Interviewer: The target is Im:7150988, from Euteleosteomorpha: CGTSYASFKKEFLETHNAYRALHHAPPLEYNDELNEAAQKWADHCLKKMTLGHSNTDDGEKIQKASFQNPNQKIRSVTFRFYLISGFHPAGHFTQVVWKSSKELGVGLATDGHTVFVVGQYREAGNNTNPGYYEKNVLPKE

The starting nanobody, numbered sequentially, is: QVQLVESGGGLVQAEGSLRLSCLVSGDTYGFLVIGWYRQAPGKQREFVARILPPGETEYADSVRGRFTISKDNSKKTLYLQMGSLQPEDTAVYYCRLFGYGGYWGQGTQVTVSS

The two are predicted to dock like this:
């Protein structure tokens, strides 16, 4: 209970934009439509206790965690969005720094023990067509 | 508006130590990705050290083992403890905060005499 939803949203965006600046990408801005969709999907994942993508053309990254003390672990769940091992085409980190993505939405759902974080991005990143990764995932400064 | 103010530079003999400070004021968007760069006379500005969430540190090879970066979130202050200083460490040292807009301090001169 150390983090409110508003505080979480602020930190989520700020952390994205710090890594984006390090990787030469313009800042993201929240989009209310994406926030609503991401939150609905986070609630759905929690209700079903399952990890799965929604029916969307937007970029979507989902992280699940289960903790005995979830208020101490919400930041560790969102840290997984920034793991360097996510340079794989489907990875969270390449979407975080994807240059052409401009808008972000985030949802957070928890029952006190299990946490789902859903991020949605427009335009969608992680496009595997030739040249797209090189142009959108720039080396860090 | 965000401001970065470095301090702690000065003249020191080789093998000496200095501790640099960077005070960050204003709305800092979490004070999450921050670091030190330096610029020696006639050279391009280069990376020295940075802190990344959740507290991970990175160092340039030339300073690894001699310099230690740290921060105090409650004081909004970034530190660089510099040990075993050599003349090639002579430079203006800059604090850099990453985020929307990006910010640099004015710099503090470090001069290491042989």
């Amino acid at each position: 209970c150390g983090t409110s939803y508003a505080s979480f949203k602020k930190e989520f965006l700020e952390t994205h934009n710090a890594y984006r600046a390090l990787h030469h990408a313009p800042p993201l801005e929240y989009n209310d439509e994406l926030n609503e969709a991401a939150q609905k999907w986070a609630d759905h994942c929690l209700k079903k206790m399952t990890l799965g993508h929604s029916n969307t053309d937007d970029g979507e990254k989902i992280q699940k965690a289960s903790f005995q003390n979830p208020n101490q672990k919400i930041r560790s769940v969102t840290f997984r969005f920034y793991l360097i091992s996510g340079f794989h085409p489907a990875g969270h980190f390449t979407q975080v720094v994807w240059k052409s993505s401009k808008e972000l939405g985030v949802g957070l759902a928890t029952d006190g023990h299990t946490v789902f974080v859903v991020g949605q991005y427009r335009e969608a990143g992680n496009n595997t067509n030739p040249g797209y990764y090189e142009k959108n995932v720039l080396p860090k400064e | 508006q965000v401001q970065l103010v470095e301090s702690g530079g000065g003249l020191v003999q080789a093998e000496g130590s200095l501790r640099l400070s960077c005070l960050v004021s204003g709305d800092t968007y979490g004070f999450l990705v921050i670091g030190w760069y330096r610029q020696a006379p006639g050279k391009q500005r280069e990376f020295v050290a940075r802190i990344l969430p959740p507290g991970e540190t990175e160092y340039a090879d030339s300073v690894r083992g001699r310099f230690t970066i740290s921060k105090d979130n409650s004081k909004k202050t970034l530190y660089l403890q510099m040990g075993s200083l050599q003349p090639e460490d002579t430079a203006v040292y800059y604090c850099r905060l990453f985020g929307y807009g990006g910010y640099w301090g004015q710099g503090t001169q470090v001069t290491v005499s042989s």

Designer: All structures here are modelled, so every effect on binding is a prediction, not a measurement.

Interviewer: In the binder's CDR1, Asp27 forms a salt bridge with target Lys10. Is the p.Asp27Ser variant predicted to bind more weakly or more strongly?

Designer: Probably neither. Serine makes no lasting contact, so the bridge seems dispensable. The starting design stays.

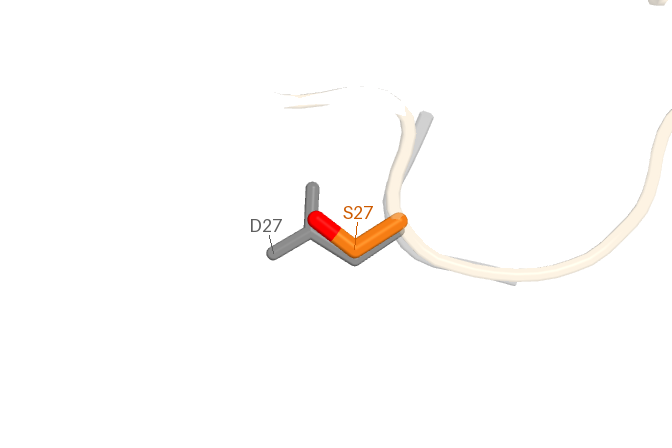
The p.Asp27Ser site, with the old side chain gray, the new orange, and no target residue (otherwise blue) close enough to draw. Throughout, dashed lines are the polar contacts of just the one model drawn; the description keeps to bonds found in a majority of the models.

Interviewer: In CDR2, Arg50 lies against target Leu22 and hydrogen-bonds to the Glu141 backbone, near the like-charged Lys140. Binder Leu52 grazes target Tyr19 and Leu22. Suppose p.Arg50Thr and p.Leu52Asn were present. Is the binder expected to be poorer?

Designer: Yes, far poorer by prediction, with no reliable pose. Lost reach and lost hydrophobic surface could each be responsible.

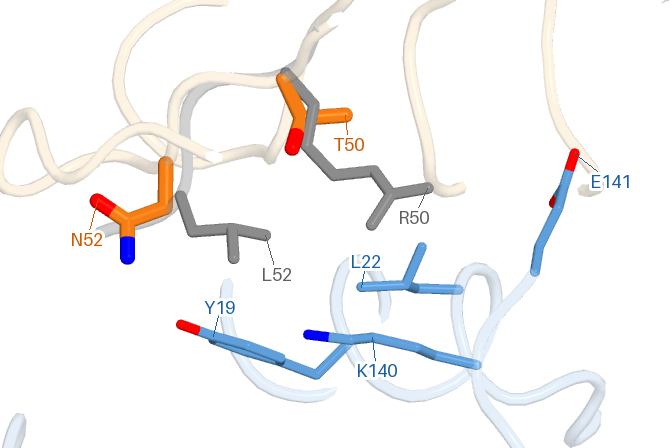
Overlay of p.Arg50Thr and p.Leu52Asn near target Tyr19, Leu22, Lys140 and Glu141.

Interviewer: Take p.Leu52Phe at that grazing position, with p.Tyr100Asp in CDR3, where tyrosine rests on target Pro27. Does modelled binding rise?

Designer: No, predicted binding falls steeply. The candidate finds no convincing placement, so contacts cannot tell us which change hurts.

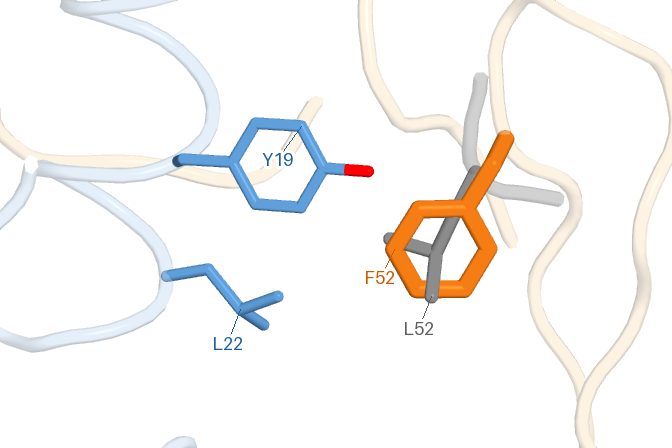
Overlay of p.Leu52Phe beside target Tyr19 and Leu22.

Interviewer: Would p.Asp27Pro, replacing the partner of target Lys10, weaken or strengthen predicted binding?

Designer: Most likely neither. Proline, like serine, has no consistent contact, again suggesting the bridge adds little. Asp27 stays.

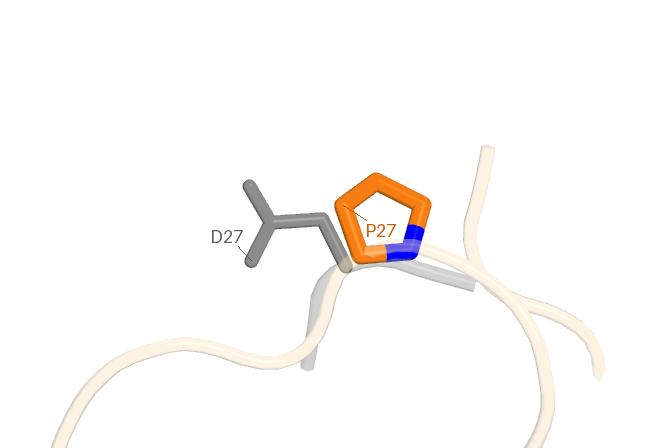
Overlay at the p.Asp27Pro site, with no target residue in range.

Interviewer: Binder Tyr29 touches target Glu14, while binder Phe98 covers target Ala18, Ala21, Leu22 and Glu141. With p.Tyr29Phe and p.Phe98Tyr, is the binder poorer in the model?

Designer: No, it is predicted to be about as good. Phe29 shifts to target Glu11, and Tyr98 retains only target Leu22. Keeping both rings may suffice. Neither change is adopted.

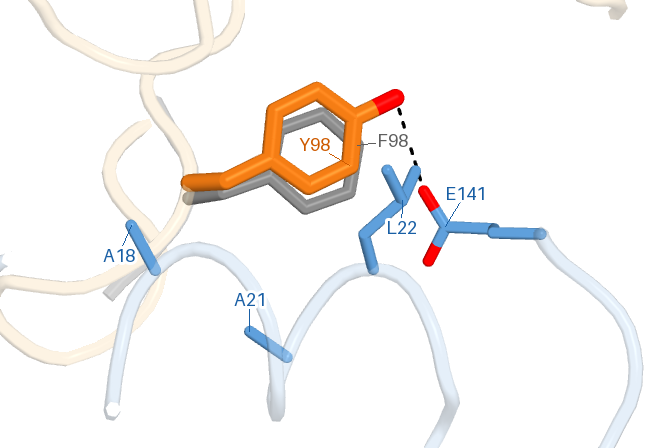
The p.Phe98Tyr change with target Ala18, Ala21, Leu22 and Glu141.

Interviewer: Binder Leu32 has no stable contact, and binder Pro54 sits on target Phe79. Does computed binding rise after p.Leu32Ala and p.Pro54Tyr?

Designer: Yes, predicted binding rises, making this the best design so far. Tyr54 hydrogen-bonds to target Glu11 and Thr78 and packs against Thr15, Arg75, Phe79 and Tyr82. Binder Pro53 gains target Thr15, and Ala32 brushes target Ala18. A large ring plausibly fills this partly aromatic patch between helices, though the two changes are not separated.

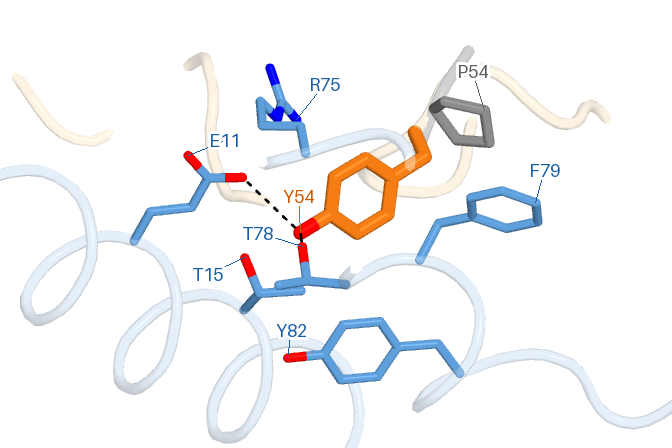
The p.Pro54Tyr change among target Glu11, Thr15, Arg75, Thr78, Phe79 and Tyr82.

Interviewer: Binder Val33 touches target Ala18, and Tyr54 occupies that patch. Is a candidate with p.Val33Pro and p.Tyr54His expected to bind more weakly or more strongly?

Designer: Much more weakly, most likely, and no dependable pose emerges. Proline could distort the binder's backbone, while histidine offers a smaller, more polar ring.

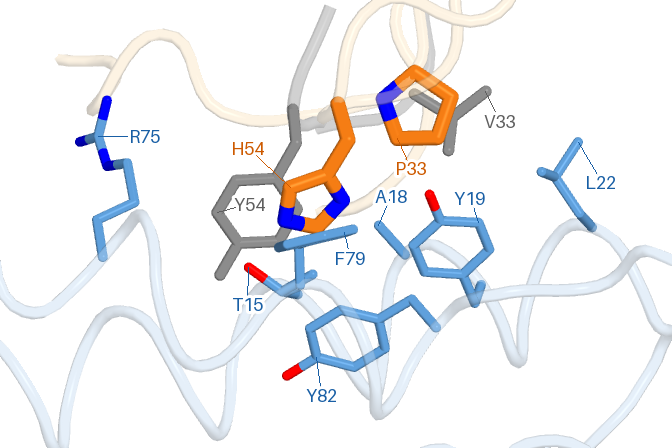
The p.Val33Pro and p.Tyr54His changes near target Thr15, Ala18, Phe79 and Tyr82.

Interviewer: Suppose p.Tyr54Phe removes the hydroxyl bonded to target Glu11 and Thr78, and p.Gly99Glu replaces a glycine skimming target Asn17, Ala18 and Ala21. Is the binder predicted to be poorer?

Designer: No, about as good in the model, and neither change is kept. Phe54 loses both hydrogen bonds but preserves the packing, and Glu99 meets target Ala18. The ring seems to matter more than the hydroxyl, unless Glu99 compensates.

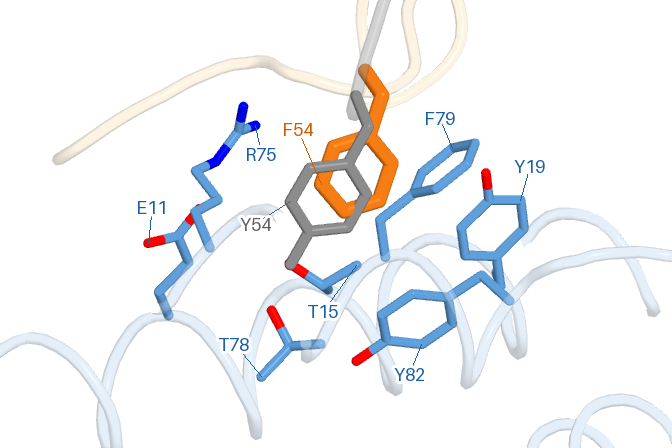
The p.Tyr54Phe change with target Glu11, Thr15, Arg75, Thr78, Phe79 and Tyr82.

Interviewer: In CDR1, Phe31 lies on target Glu11 and Glu14, and Val33 on target Ala18. Do p.Phe31Tyr and p.Val33Ile raise predicted binding?

Designer: Yes, computed binding rises, and both carry forward. Tyr31 keeps the same partners, while Ile33 adds target Tyr19 and Leu22. Binder framework Tyr37 now hydrogen-bonds to the backbone of target Glu141. Isoleucine's extra carbon may fit this hydrophobic helix face better, but Tyr31 could contribute too.

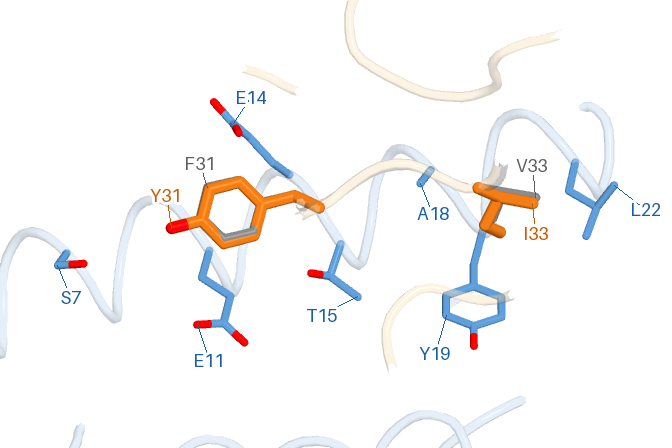
The p.Phe31Tyr and p.Val33Ile changes along target Glu11, Glu14, Ala18, Tyr19 and Leu22.

Interviewer: Binder Pro53 nestles against target Thr15 and Tyr19. Is the p.Pro53Tyr variant predicted to be weaker than the best design so far, or stronger?

Designer: Far weaker, most likely. Tyr53 hydrogen-bonds to target Glu11 and, through backbone, Tyr19, and it reaches Tyr82. But binder Ile33 loses target Leu22, and binder Tyr37 and Tyr54 lose their bonds to target Glu141 and Glu11. The bulky ring probably unsettles the wider fit.

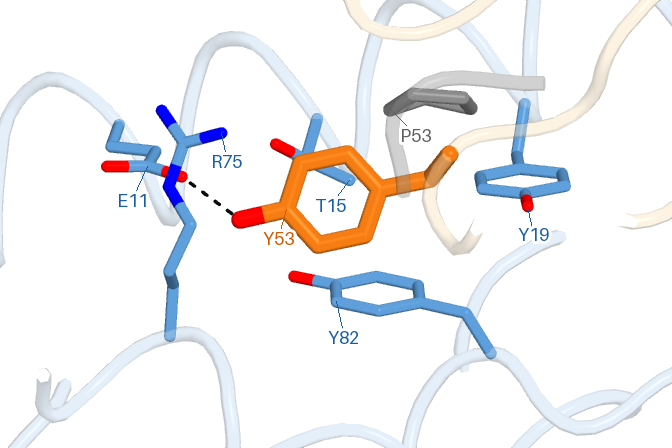
The p.Pro53Tyr change with target Glu11, Thr15, Tyr19 and Tyr82.

Interviewer: Binder Arg50 still touches target Leu22 and bonds to the Glu141 backbone, close to Lys140. With p.Arg50Tyr, is the binder expected to be poorer?

Designer: Yes, predicted to be much poorer. Tyr50 keeps target Leu22 but loses the hydrogen bond, and binder Tyr37 lets go of target Glu141. Arginine's grip on this end of the target apparently outweighs any repulsion from Lys140.

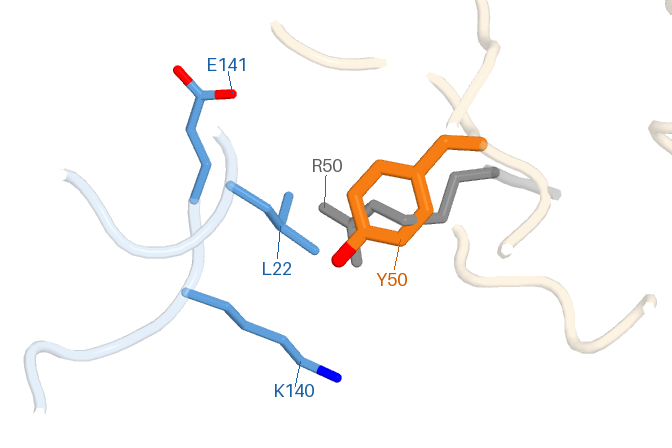
The p.Arg50Tyr change beside target Leu22, Lys140 and Glu141.

Interviewer: Binder Tyr31 covers target Glu11 and Glu14, and Tyr54 fills the patch around target Phe79. Does modelled binding rise after p.Tyr31Arg and p.Tyr54His?

Designer: No, it is expected to fall. Arg31 keeps target Glu11 but approaches the positive Arg75. His54 holds only target Phe79 and Tyr82, and binder Tyr37 loses its hydrogen bond. Repulsion and thinner packing are both plausible causes.

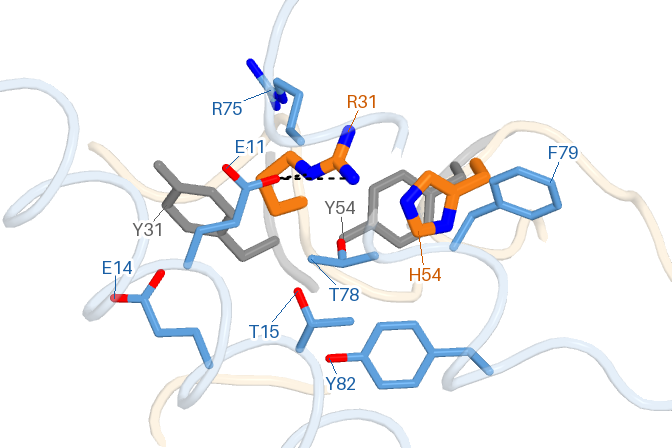
The p.Tyr31Arg and p.Tyr54His changes near target Glu11, Arg75, Phe79 and Tyr82.

Interviewer: In CDR2, Glu58 pairs with target Lys140. Is the p.Glu58Asp variant predicted to bind more weakly or more strongly?

Designer: More weakly, most likely. The salt bridge survives, and binder Tyr37 trades its backbone bond for another to target Glu141. The contacts don't clearly explain the drop, though the shorter side chain may strain the pairing.

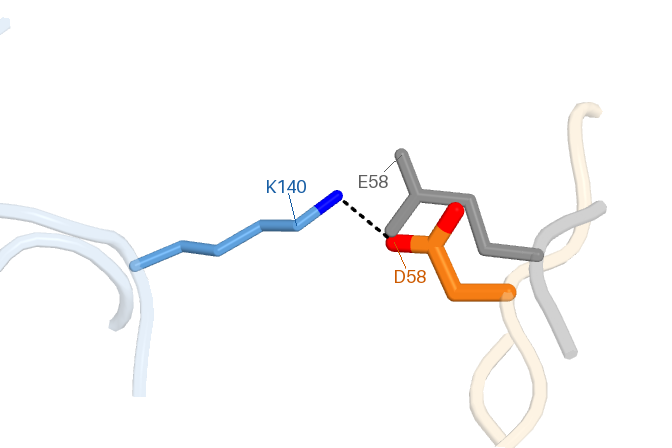
The p.Glu58Asp change opposite target Lys140.

Interviewer: Suppose p.Tyr31Ile replaces the ring over target Glu11 and Glu14. Is the binder poorer in the model?

Designer: No, about as good by prediction. Ile31 leans on target Glu11 and Thr15, so a ring seems optional here. Tyr31 stays.

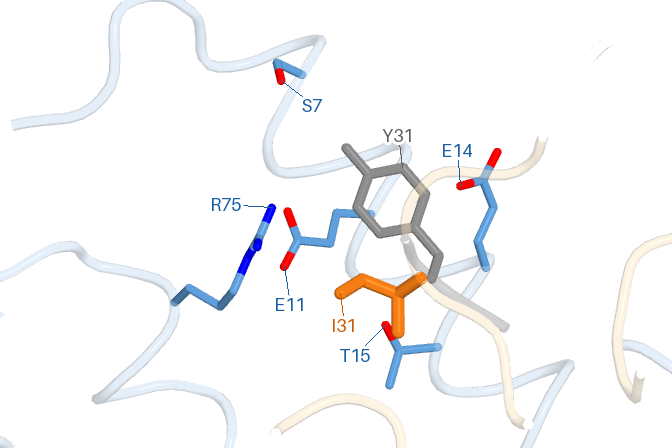
The p.Tyr31Ile change with target Glu11, Glu14 and Thr15.

Interviewer: In the best design so far, Tyr100 rests on target Glu14. Does predicted binding rise after p.Tyr100Arg?

Designer: Yes, modelled binding rises, and the change is kept. Arg100 lies along target Pro27 and forms a salt bridge with Glu29, while binder Tyr54 adds packing on target Glu11. A long, positive side chain probably suits this loop because it can reach the acid.

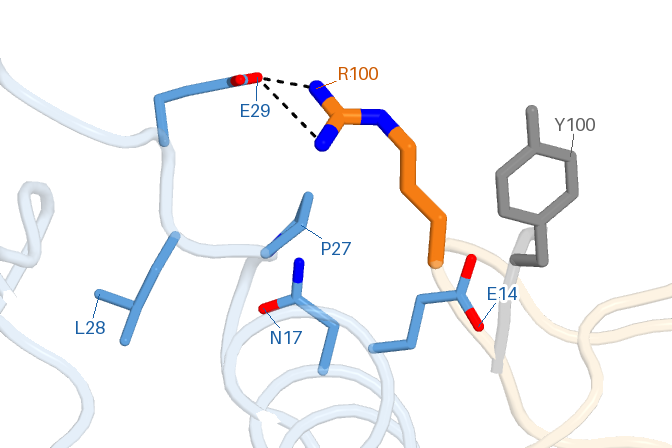
The p.Tyr100Arg change near target Glu14, Pro27 and Glu29.

Interviewer: Which design is best overall?

Designer: The one carrying p.Phe31Tyr, p.Leu32Ala, p.Val33Ile, p.Pro54Tyr and p.Tyr100Arg. It is predicted to bind far better than the start, with a confidently modelled interface.

Its sequence is: QVQLVESGGGLVQAEGSLRLSCLVSGDTYGYAIIGWYRQAPGKQREFVARILPYGETEYADSVRGRFTISKDNSKKTLYLQMGSLQPEDTAVYYCRLFGRGGYWGQGTQVTVSS

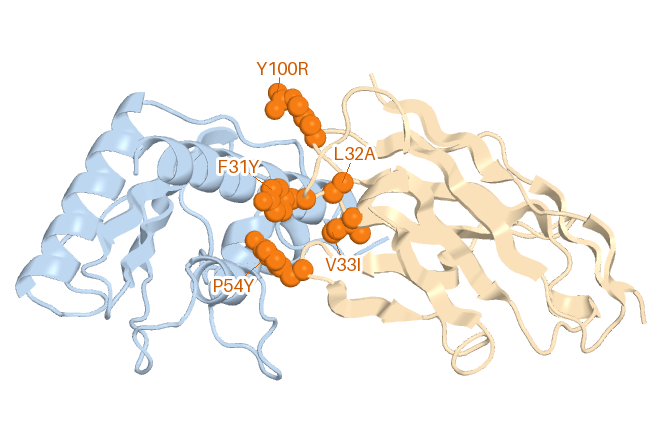
The final complex, with the target pale blue, the binder pale orange and changed side chains as orange spheres.

Interviewer: What does this target want from a binder?

Designer: The predictions favor hydrophobic cover of the target helix bearing Thr15, Ala18, Tyr19 and Leu22, supplied by binder Ile33, Phe98 and a compact Pro53. They favor a large aromatic ring at binder position 54, against target Phe79 and Tyr82. Charge belongs at the loops: binder Arg50 and Arg96, helped by Tyr37, hold target Glu141, while binder Glu58 meets target Lys140 and binder Arg100 meets target Glu29.

Binder position 27 looks tolerant, and 31 accepts tyrosine or isoleucine. The predictions argue against tyrosine at binder positions 50 or 53 and against shortening Glu58. His54, Pro33, Arg31, Thr50, Asp100 and replacements for Leu52 are also suspect in the binder, although each appears only in an unfavorable pair of changes.